Mutating a nanobody against ribonuclease VapC

The target was ribonuclease VapC from Hyphomicrobiales, possibly a single domain of it: MIAFFDTNILVYAQQEGEKAEISQDLIERGGRISAQVLNEMANVLGKKSGRNWDEIALALADIERALEPVSPLTAKTTVGALVLARDHGLAFYDALIVASAIEDGCDTLYSEDMQHGRRFGRLVIVNPFLPGTP

The starting nanobody, numbered sequentially rather than by an antibody scheme, was: QVQLVESGGGLVQAGGSLRLSCTASGYISSSAALAWYRQAPGKERELVAAINGSRNTNYADSVKGRFTISRDNTKNTVSLQMDSLKPEDTAVYYCNALWLDTGVLELRDFWGQGTQVTVSS

Co-folded model of the target and the binder:
Amino acid sequence: MIAFFDTNILVYAQQEGEKAEISQDLIERGGRISAQVLNEMANVLGKKSGRNWDEIALALADIERALEPVSPLTAKTTVGALVLARDHGLAFYDALIVASAIEDGCDTLYSEDMQHGRRFGRLVIVNPFLPGTP
Amino acid sequence: QVQLVESGGGLVQAGGSLRLSCTASGYISSSAALAWYRQAPGKERELVAAINGSRNTNYADSVKGRFTISRDNTKNTVSLQMDSLKPEDTAVYYCNALWLDTGVLELRDFWGQGTQVTVSS
């Protein structure tokens, strides 16, 4: 299994509770994220937790240390995301995350916000917070 | 239309080596995620190794250190070097190419027909 993480997985891993524990366990097992996920994390930490830029930088450094090399966004990624938005009805920034997971050769995208069990070729979206989900 | 053709399967003794090759009969994007999957009798198809357009590689835990995936974009090939083979590696091996094609605006997903690998004890 080669996993890719949606932003909310990383957000939950910074918190406490059952979703945080699940998210931390998933990240410890390894996987990938894109620069879009880091951008969204920076925005969430700034807006929701009121962290200053130094605190955000520390949080992102911890994420990068815990995960595989962060995948870049390219113009090709953006055009690929348009295909997914057009043909699969994804919101555009969700489509960017899915496009990055495909480009990285992942078979699993962990996400709470996208429909569990959706497939894009061999890539499957998995909501890890559903009851009975391993 | 793209066809993927695997070769290099066969019968080998445990501890031996095989090299699988997969050649495309048409255009494969240099950004494509290329992968090898395998399916043993009575089991689900599983990911063995993947290589992305930046040549980042990932391996299933069961094959790490024994298998090496590589790609040659000029020859439209993806290869799997399999060393220190075990009877548990016995399966049909499939290559896969998956990418979002920005020229024709489609998700492109192609599978080979598979090649048998049998590792005798």

All structures and binding changes described here came from computational prediction, not from laboratory measurement.

The first variant combined Ser31→Asp in CDR1 with Leu100→Ile in CDR3, and it was predicted to bind more tightly than the starting nanobody. Ser31 had only grazed Lys76 on a target helix, whereas the aspartate lay against that lysine and formed a salt bridge. Ile100 covered the same hydrophobic helical patch as the leucine had: the target's Gly80, Val83, Leu84, Ala99 and Ile102. The new charge pair was the more obvious explanation, although the two mutations were not separated. Both were carried forward in the current lead.

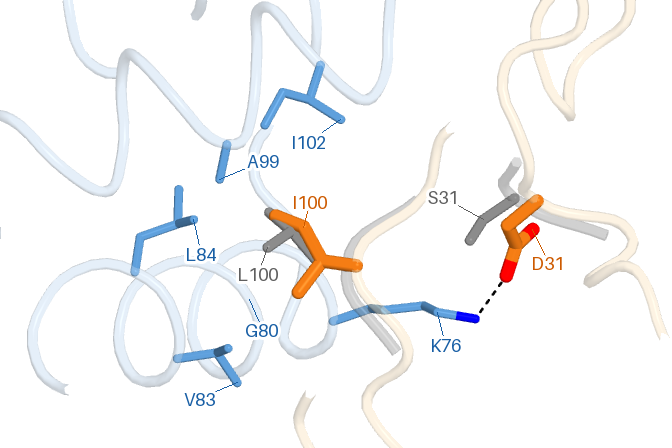
Ser31→Asp and Leu100→Ile, with old side chains in gray, new ones in orange, and target residues including Lys76, Val83, Leu84 and Ile102 in blue. Dashes in these pictures mark polar contacts in a single prediction; the text goes by what most predictions agree on, which may be fewer bonds.

Asp31→Gln came next and scored far below the current lead. The salt bridge to the target's Lys76 disappeared, and the glutamine found no lasting contact in its place. Glutamine is polar but neutral, so the negative charge was probably what made this CDR1 position useful. Asp31 stayed.

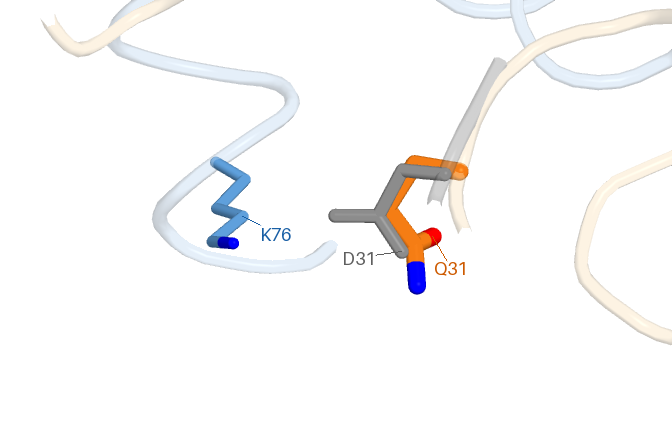
Asp31→Gln beside the target's Lys76.

Asn56→Glu, in CDR2, was favored by the calculation. The asparagine had scarcely reached Arg32 in a target loop, but the longer, charged glutamate made a salt bridge with it. This apparently outweighed the approach of a like charge, the target's Asp104. Hydrogen bonds also appeared elsewhere, from the nanobody's Ala33 backbone to the target's Arg122 and from its Asn52 to the backbone of Asp104. Glu56 joined the current lead.

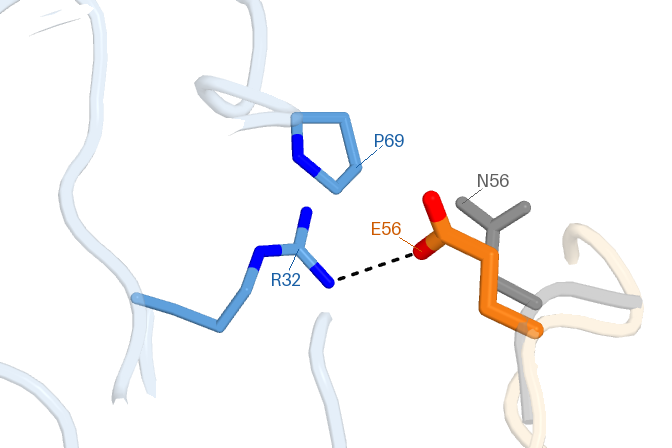
Asn56→Glu with the target's Arg32 and Pro69.

Ala33→Thr in CDR1, together with Glu106→Ile in CDR3, was predicted to weaken binding. Thr33 rested against the target's Gly105 and hydrogen-bonded to its backbone, replacing the backbone bond that Ala33 had made to Arg122. Position 106 just brushed the target's Val83 with either side chain. The exchange at 33 may have been a poor trade, but removing the glutamate could also have mattered. Neither mutation was kept.

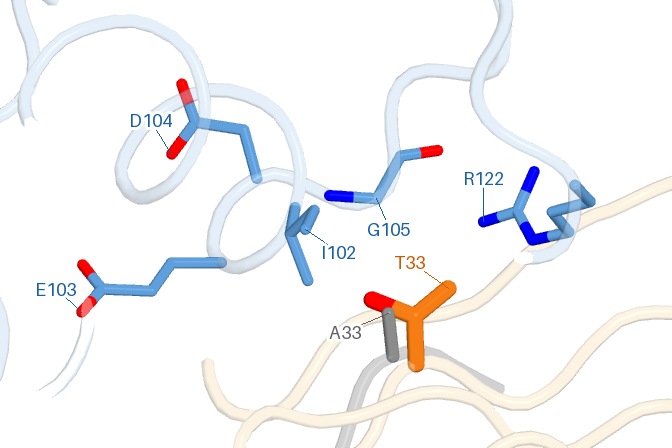
Ala33→Thr near the target's Asp104, Gly105 and Arg122.

The next variant paired Asp31→Ser with Ile100→Tyr and was strongly disfavored by the calculation. It could not be placed reliably on the target, so its contacts could not be read. Serine gave up the charge that had paired with the target's Lys76, while tyrosine brought a large ring and a hydroxyl to the patch that isoleucine had covered. Either could have been costly, and the current lead was unchanged.

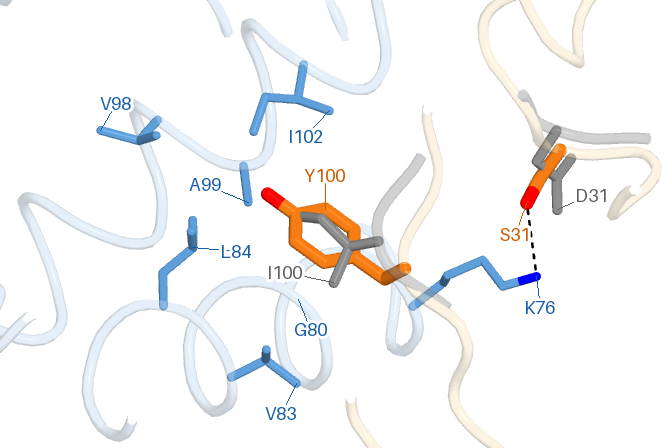
Asp31→Ser and Ile100→Tyr with the target's Lys76, Gly80, Val83, Leu84 and Ile102.

With Asp109→Arg in CDR3, the nanobody was predicted to bind much more weakly. The aspartate had sat against Gly121, in the target loop that also carries Arg122. The arginine variant yielded no trustworthy binding geometry, but a long, positive side chain so close to a target arginine would plausibly meet both crowding and repulsion. Asp109 was retained.

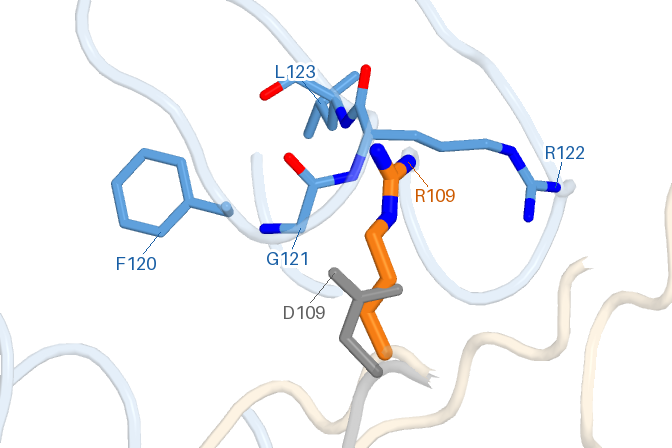
Asp109→Arg laid onto the earlier design's pose, beside the target's Phe120, Gly121, Arg122 and Leu123.

Two CDR3 mutations, Asn96→Arg and Leu107→Ile, together scored far below the current lead. Asn96 had hydrogen-bonded to the target's Arg122 and Leu107 had leaned on its Phe120, but the variant's position on the target was too uncertain to show what became of either contact. Setting one arginine against another was the likelier problem, though isoleucine's branching near the backbone might also have spoiled the fit. Both were discarded.

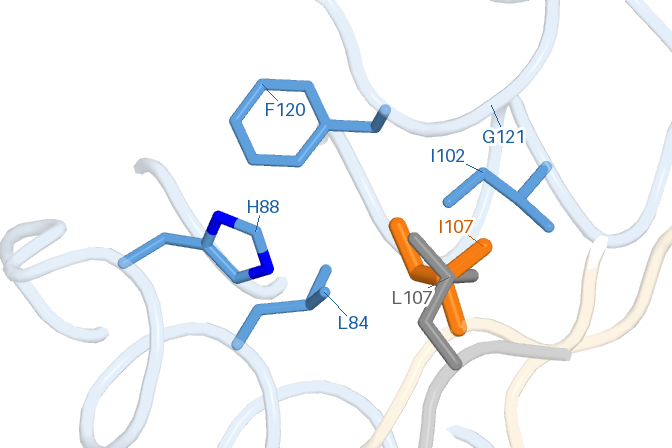
Leu107→Ile superposed on the earlier design's pose, with the target's Leu84, His88, Ile102 and Phe120.

Ser29→Gly and Ala33→Val, both in CDR1, were predicted to weaken binding greatly. Glycine lost the serine's marginal contact with the target's Lys76 and may have loosened the loop. Val33, like threonine before it, pressed on the target's Gly105 and lacked the backbone bond to Arg122, and the nanobody's Asn52 no longer packed against the target's Asp104. Position 33 seemed to have little room for a branched side chain, although neither replacement was tested alone. The current lead stood.

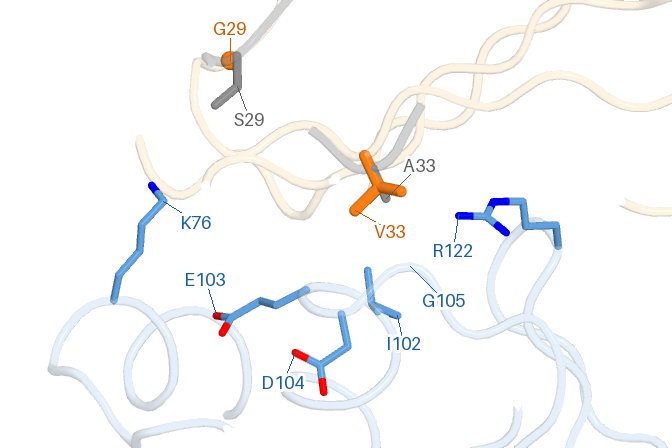
Ser29→Gly and Ala33→Val with the target's Lys76, Asp104, Gly105 and Arg122.

The calculation heavily disfavored the CDR3 pair Glu106→Leu and Leu107→Asn. Leu106 remained at the fringe of the target's Val83. Asn107 left the target's Phe120 and only skimmed Val83, as might be expected when a polar amide replaces a hydrocarbon next to an aromatic ring. The contacts from the nanobody's Ala33 to Arg122 and from its Asp109 to Gly121 also vanished, suggesting a wider disturbance along that target loop. Neither mutation was adopted.

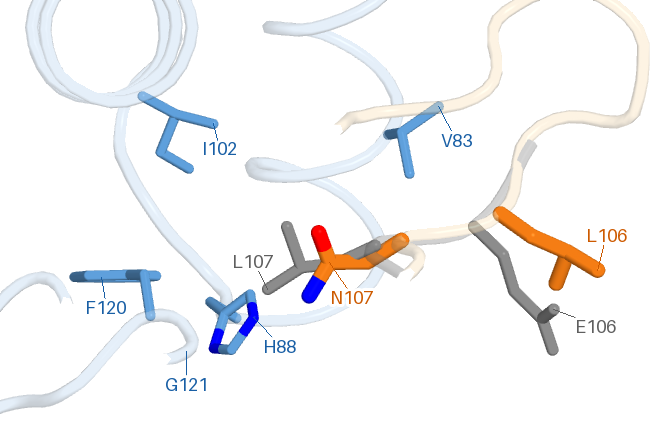
Glu106→Leu and Leu107→Asn with the target's Val83, His88, Phe120 and Gly121.

Asn96→Ser, on its own, was predicted to strengthen binding. Both side chains hydrogen-bonded to the target's Arg122 from the base of CDR3, so the contacts did not explain the gain. The hydroxyl may simply have met the arginine with less strain than the amide. Ser96 became part of the current lead.

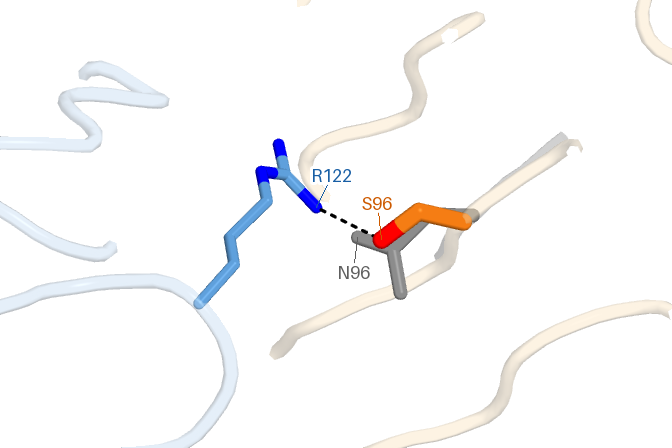
Asn96→Ser beside the target's Arg122.

Ser96→Glu then scored about level with the current lead. The glutamate lay along the target's Arg122 and replaced the hydrogen bond with a salt bridge, but the nanobody's Leu98 lost its own contact with that arginine. Gain and loss may have cancelled, a reminder that a new salt bridge has to be weighed against what it displaces. Serine was kept.

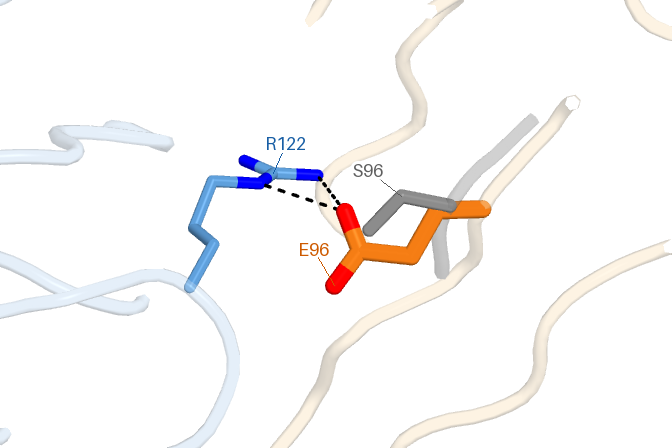
Ser96→Glu beside the target's Arg122.

Back in CDR2, the Asn58→Val variant was predicted to bind more weakly. Valine touched Ile2, on the target's N-terminal strand, just as asparagine had, and the contacts offered no clear reason for the decline. Making the side chain hydrophobic was not enough, even beside a hydrophobic partner. Asn58 remained.

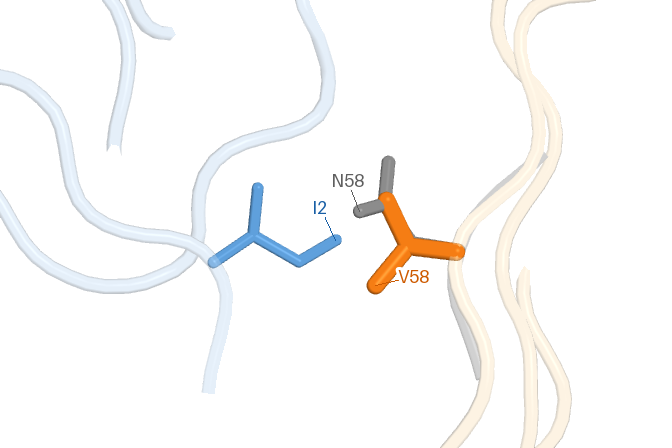
Asn58→Val against the target's Ile2.

Ala97→Ser with Glu106→Trp, both in CDR3, fell far below the current lead in the calculation. These positions stayed at the margins of the target's Arg122 and Val83, respectively, but the rest of the interface shifted. The nanobody's Leu47 and Ala50 gained contacts with the target's Asp107 and Gly105, and its Asn52 traded the bond to the Asp104 backbone for another to the same residue. Meanwhile, the nanobody's Ala33 and Asp109 lost their hold on Arg122 and Gly121. Weakened engagement of that target loop may have been responsible, though it could not be assigned to one mutation. Both were dropped.

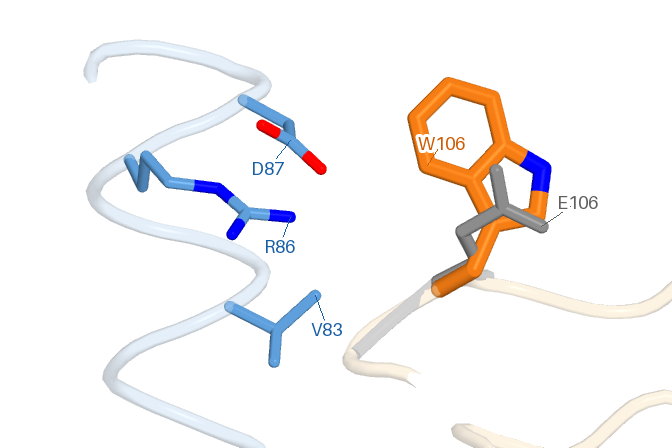
Glu106→Trp with the target's Val83, Arg86 and Asp87.

Ser96→Trp was predicted to weaken binding severely. The indole lay against the target's Arg122, but the serine's hydrogen bond was gone, as were the contacts that the nanobody's Ala33 and Leu98 had made with the arginine. Since glutamate had been tolerated here, the trouble was probably a bulky, rigid ring that displaced neighbors without supplying an oxygen for the arginine. Ser96 stayed in place.

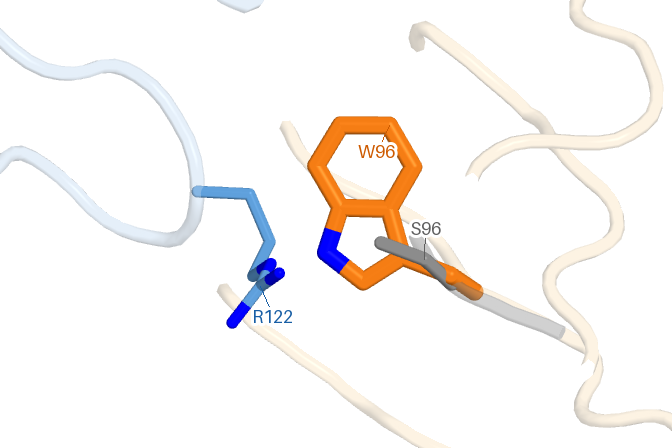
Ser96→Trp beside the target's Arg122.

Asn58→Tyr in CDR2, combined with Asp109→Glu in CDR3, scored above the current lead. Tyr58 kept the contact with the target's Ile2, extended it to Met1 and hydrogen-bonded to the Met1 backbone, offering reach and polarity that valine had lacked. Glu109 stayed against the target's Gly121 and, being a methylene longer, added a hydrogen bond to the backbone of Arg122. Either or both could have produced the gain, and both entered the current lead.

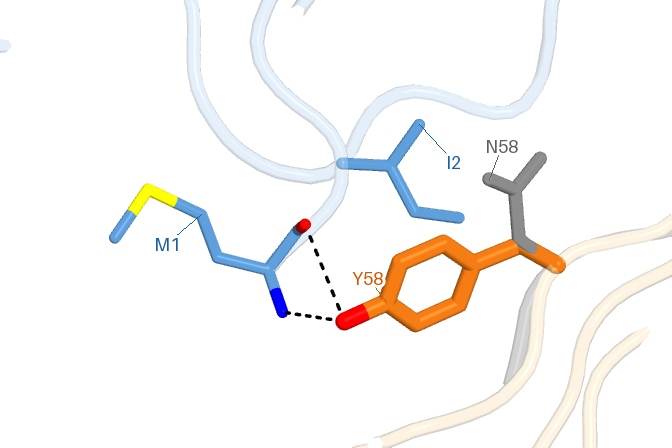
Asn58→Tyr with the target's Met1 and Ile2.

Glu56→Gly was strongly disfavored by the calculation. Without a side chain, this CDR2 position lost its salt bridge to the target's Arg32 and made no persistent contact. The nanobody's Arg55 picked up a salt bridge with the target's Asp104, but that evidently did not compensate, and glycine may also have made the loop too flexible. Glu56 was retained.

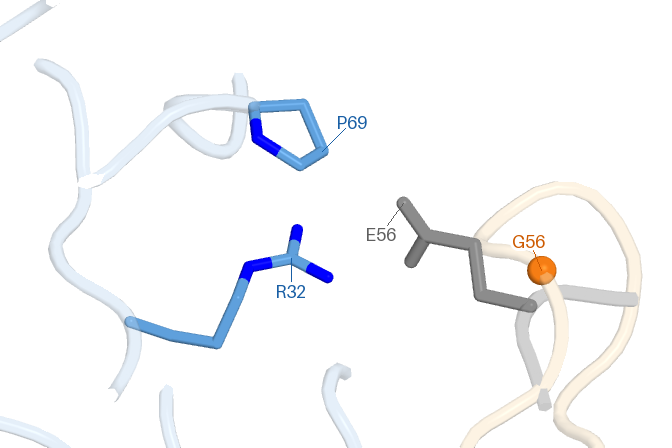
Glu56→Gly with the target's Arg32 and Pro69.

Glu56→Asn and Ile100→Leu, which restored two starting residues, gave a variant predicted to bind more weakly. Asn56 made only glancing contact with the target's Arg32 and Pro69, while Leu100 covered the same helical patch as isoleucine. The missing salt bridge was the likelier cause, given the earlier single mutations at 56, but a contribution from position 100 could not be excluded. Neither reversion was kept.

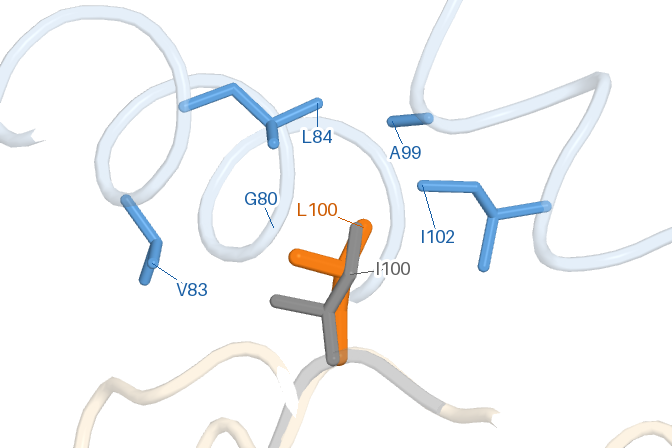
Ile100→Leu against the target's Gly80, Val83, Leu84, Ala99 and Ile102.

The best design overall therefore carried Ser31→Asp, Asn56→Glu, Asn58→Tyr, Asn96→Ser, Leu100→Ile and Asp109→Glu. It was predicted to bind far more tightly than the starting nanobody, with a confidently modelled interface.

Its sequence was: QVQLVESGGGLVQAGGSLRLSCTASGYISSDAALAWYRQAPGKERELVAAINGSRETYYADSVKGRFTISRDNTKNTVSLQMDSLKPEDTAVYYCSALWIDTGVLELREFWGQGTQVTVSS

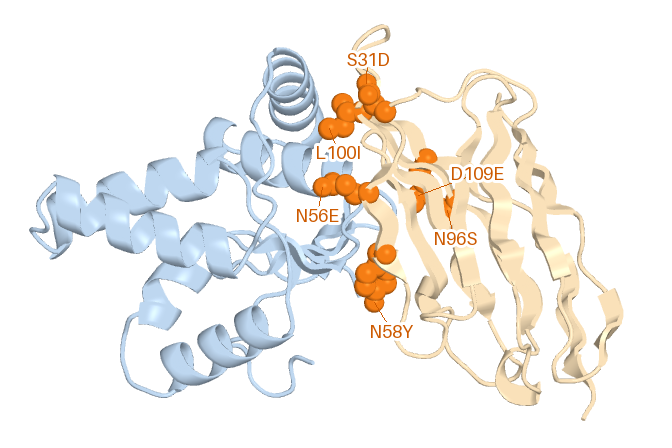
The final complex, with the target in pale blue, the nanobody in pale orange and the side chains that differ from the start as orange spheres.

Taken together, the predictions favored a binder with a hydrophobic CDR3 surface flanked by acidic side chains. At nanobody position 100, isoleucine or leucine covered the target's helices around Val83, Leu84 and Ile102. The nanobody's Leu98 and Leu105 added to that surface, and its Leu107 met the target's Phe120. The clearest preferences were for aspartate at 31 and glutamate at 56, facing the target's Lys76 and Arg32. At the target's N-terminus, the best design used Tyr58 for both packing and a hydrogen bond.

The other focus was the target's Arg122, surrounded by the nanobody's Ala33, Ser96, Leu98 and Glu109 and by the framework residues Tyr37 and Trp111. Here the predictions favored serine or glutamate at 96 and an acidic residue at 109. They argued against neutralizing 31 or 56, valine at 58, tryptophan at 96 and arginine at 109. More tentatively, because these came only in paired mutations, they also disfavored branching at 33, arginine at 96, tyrosine at 100, hydrophobic replacements for Glu106 and substitutions of Leu107.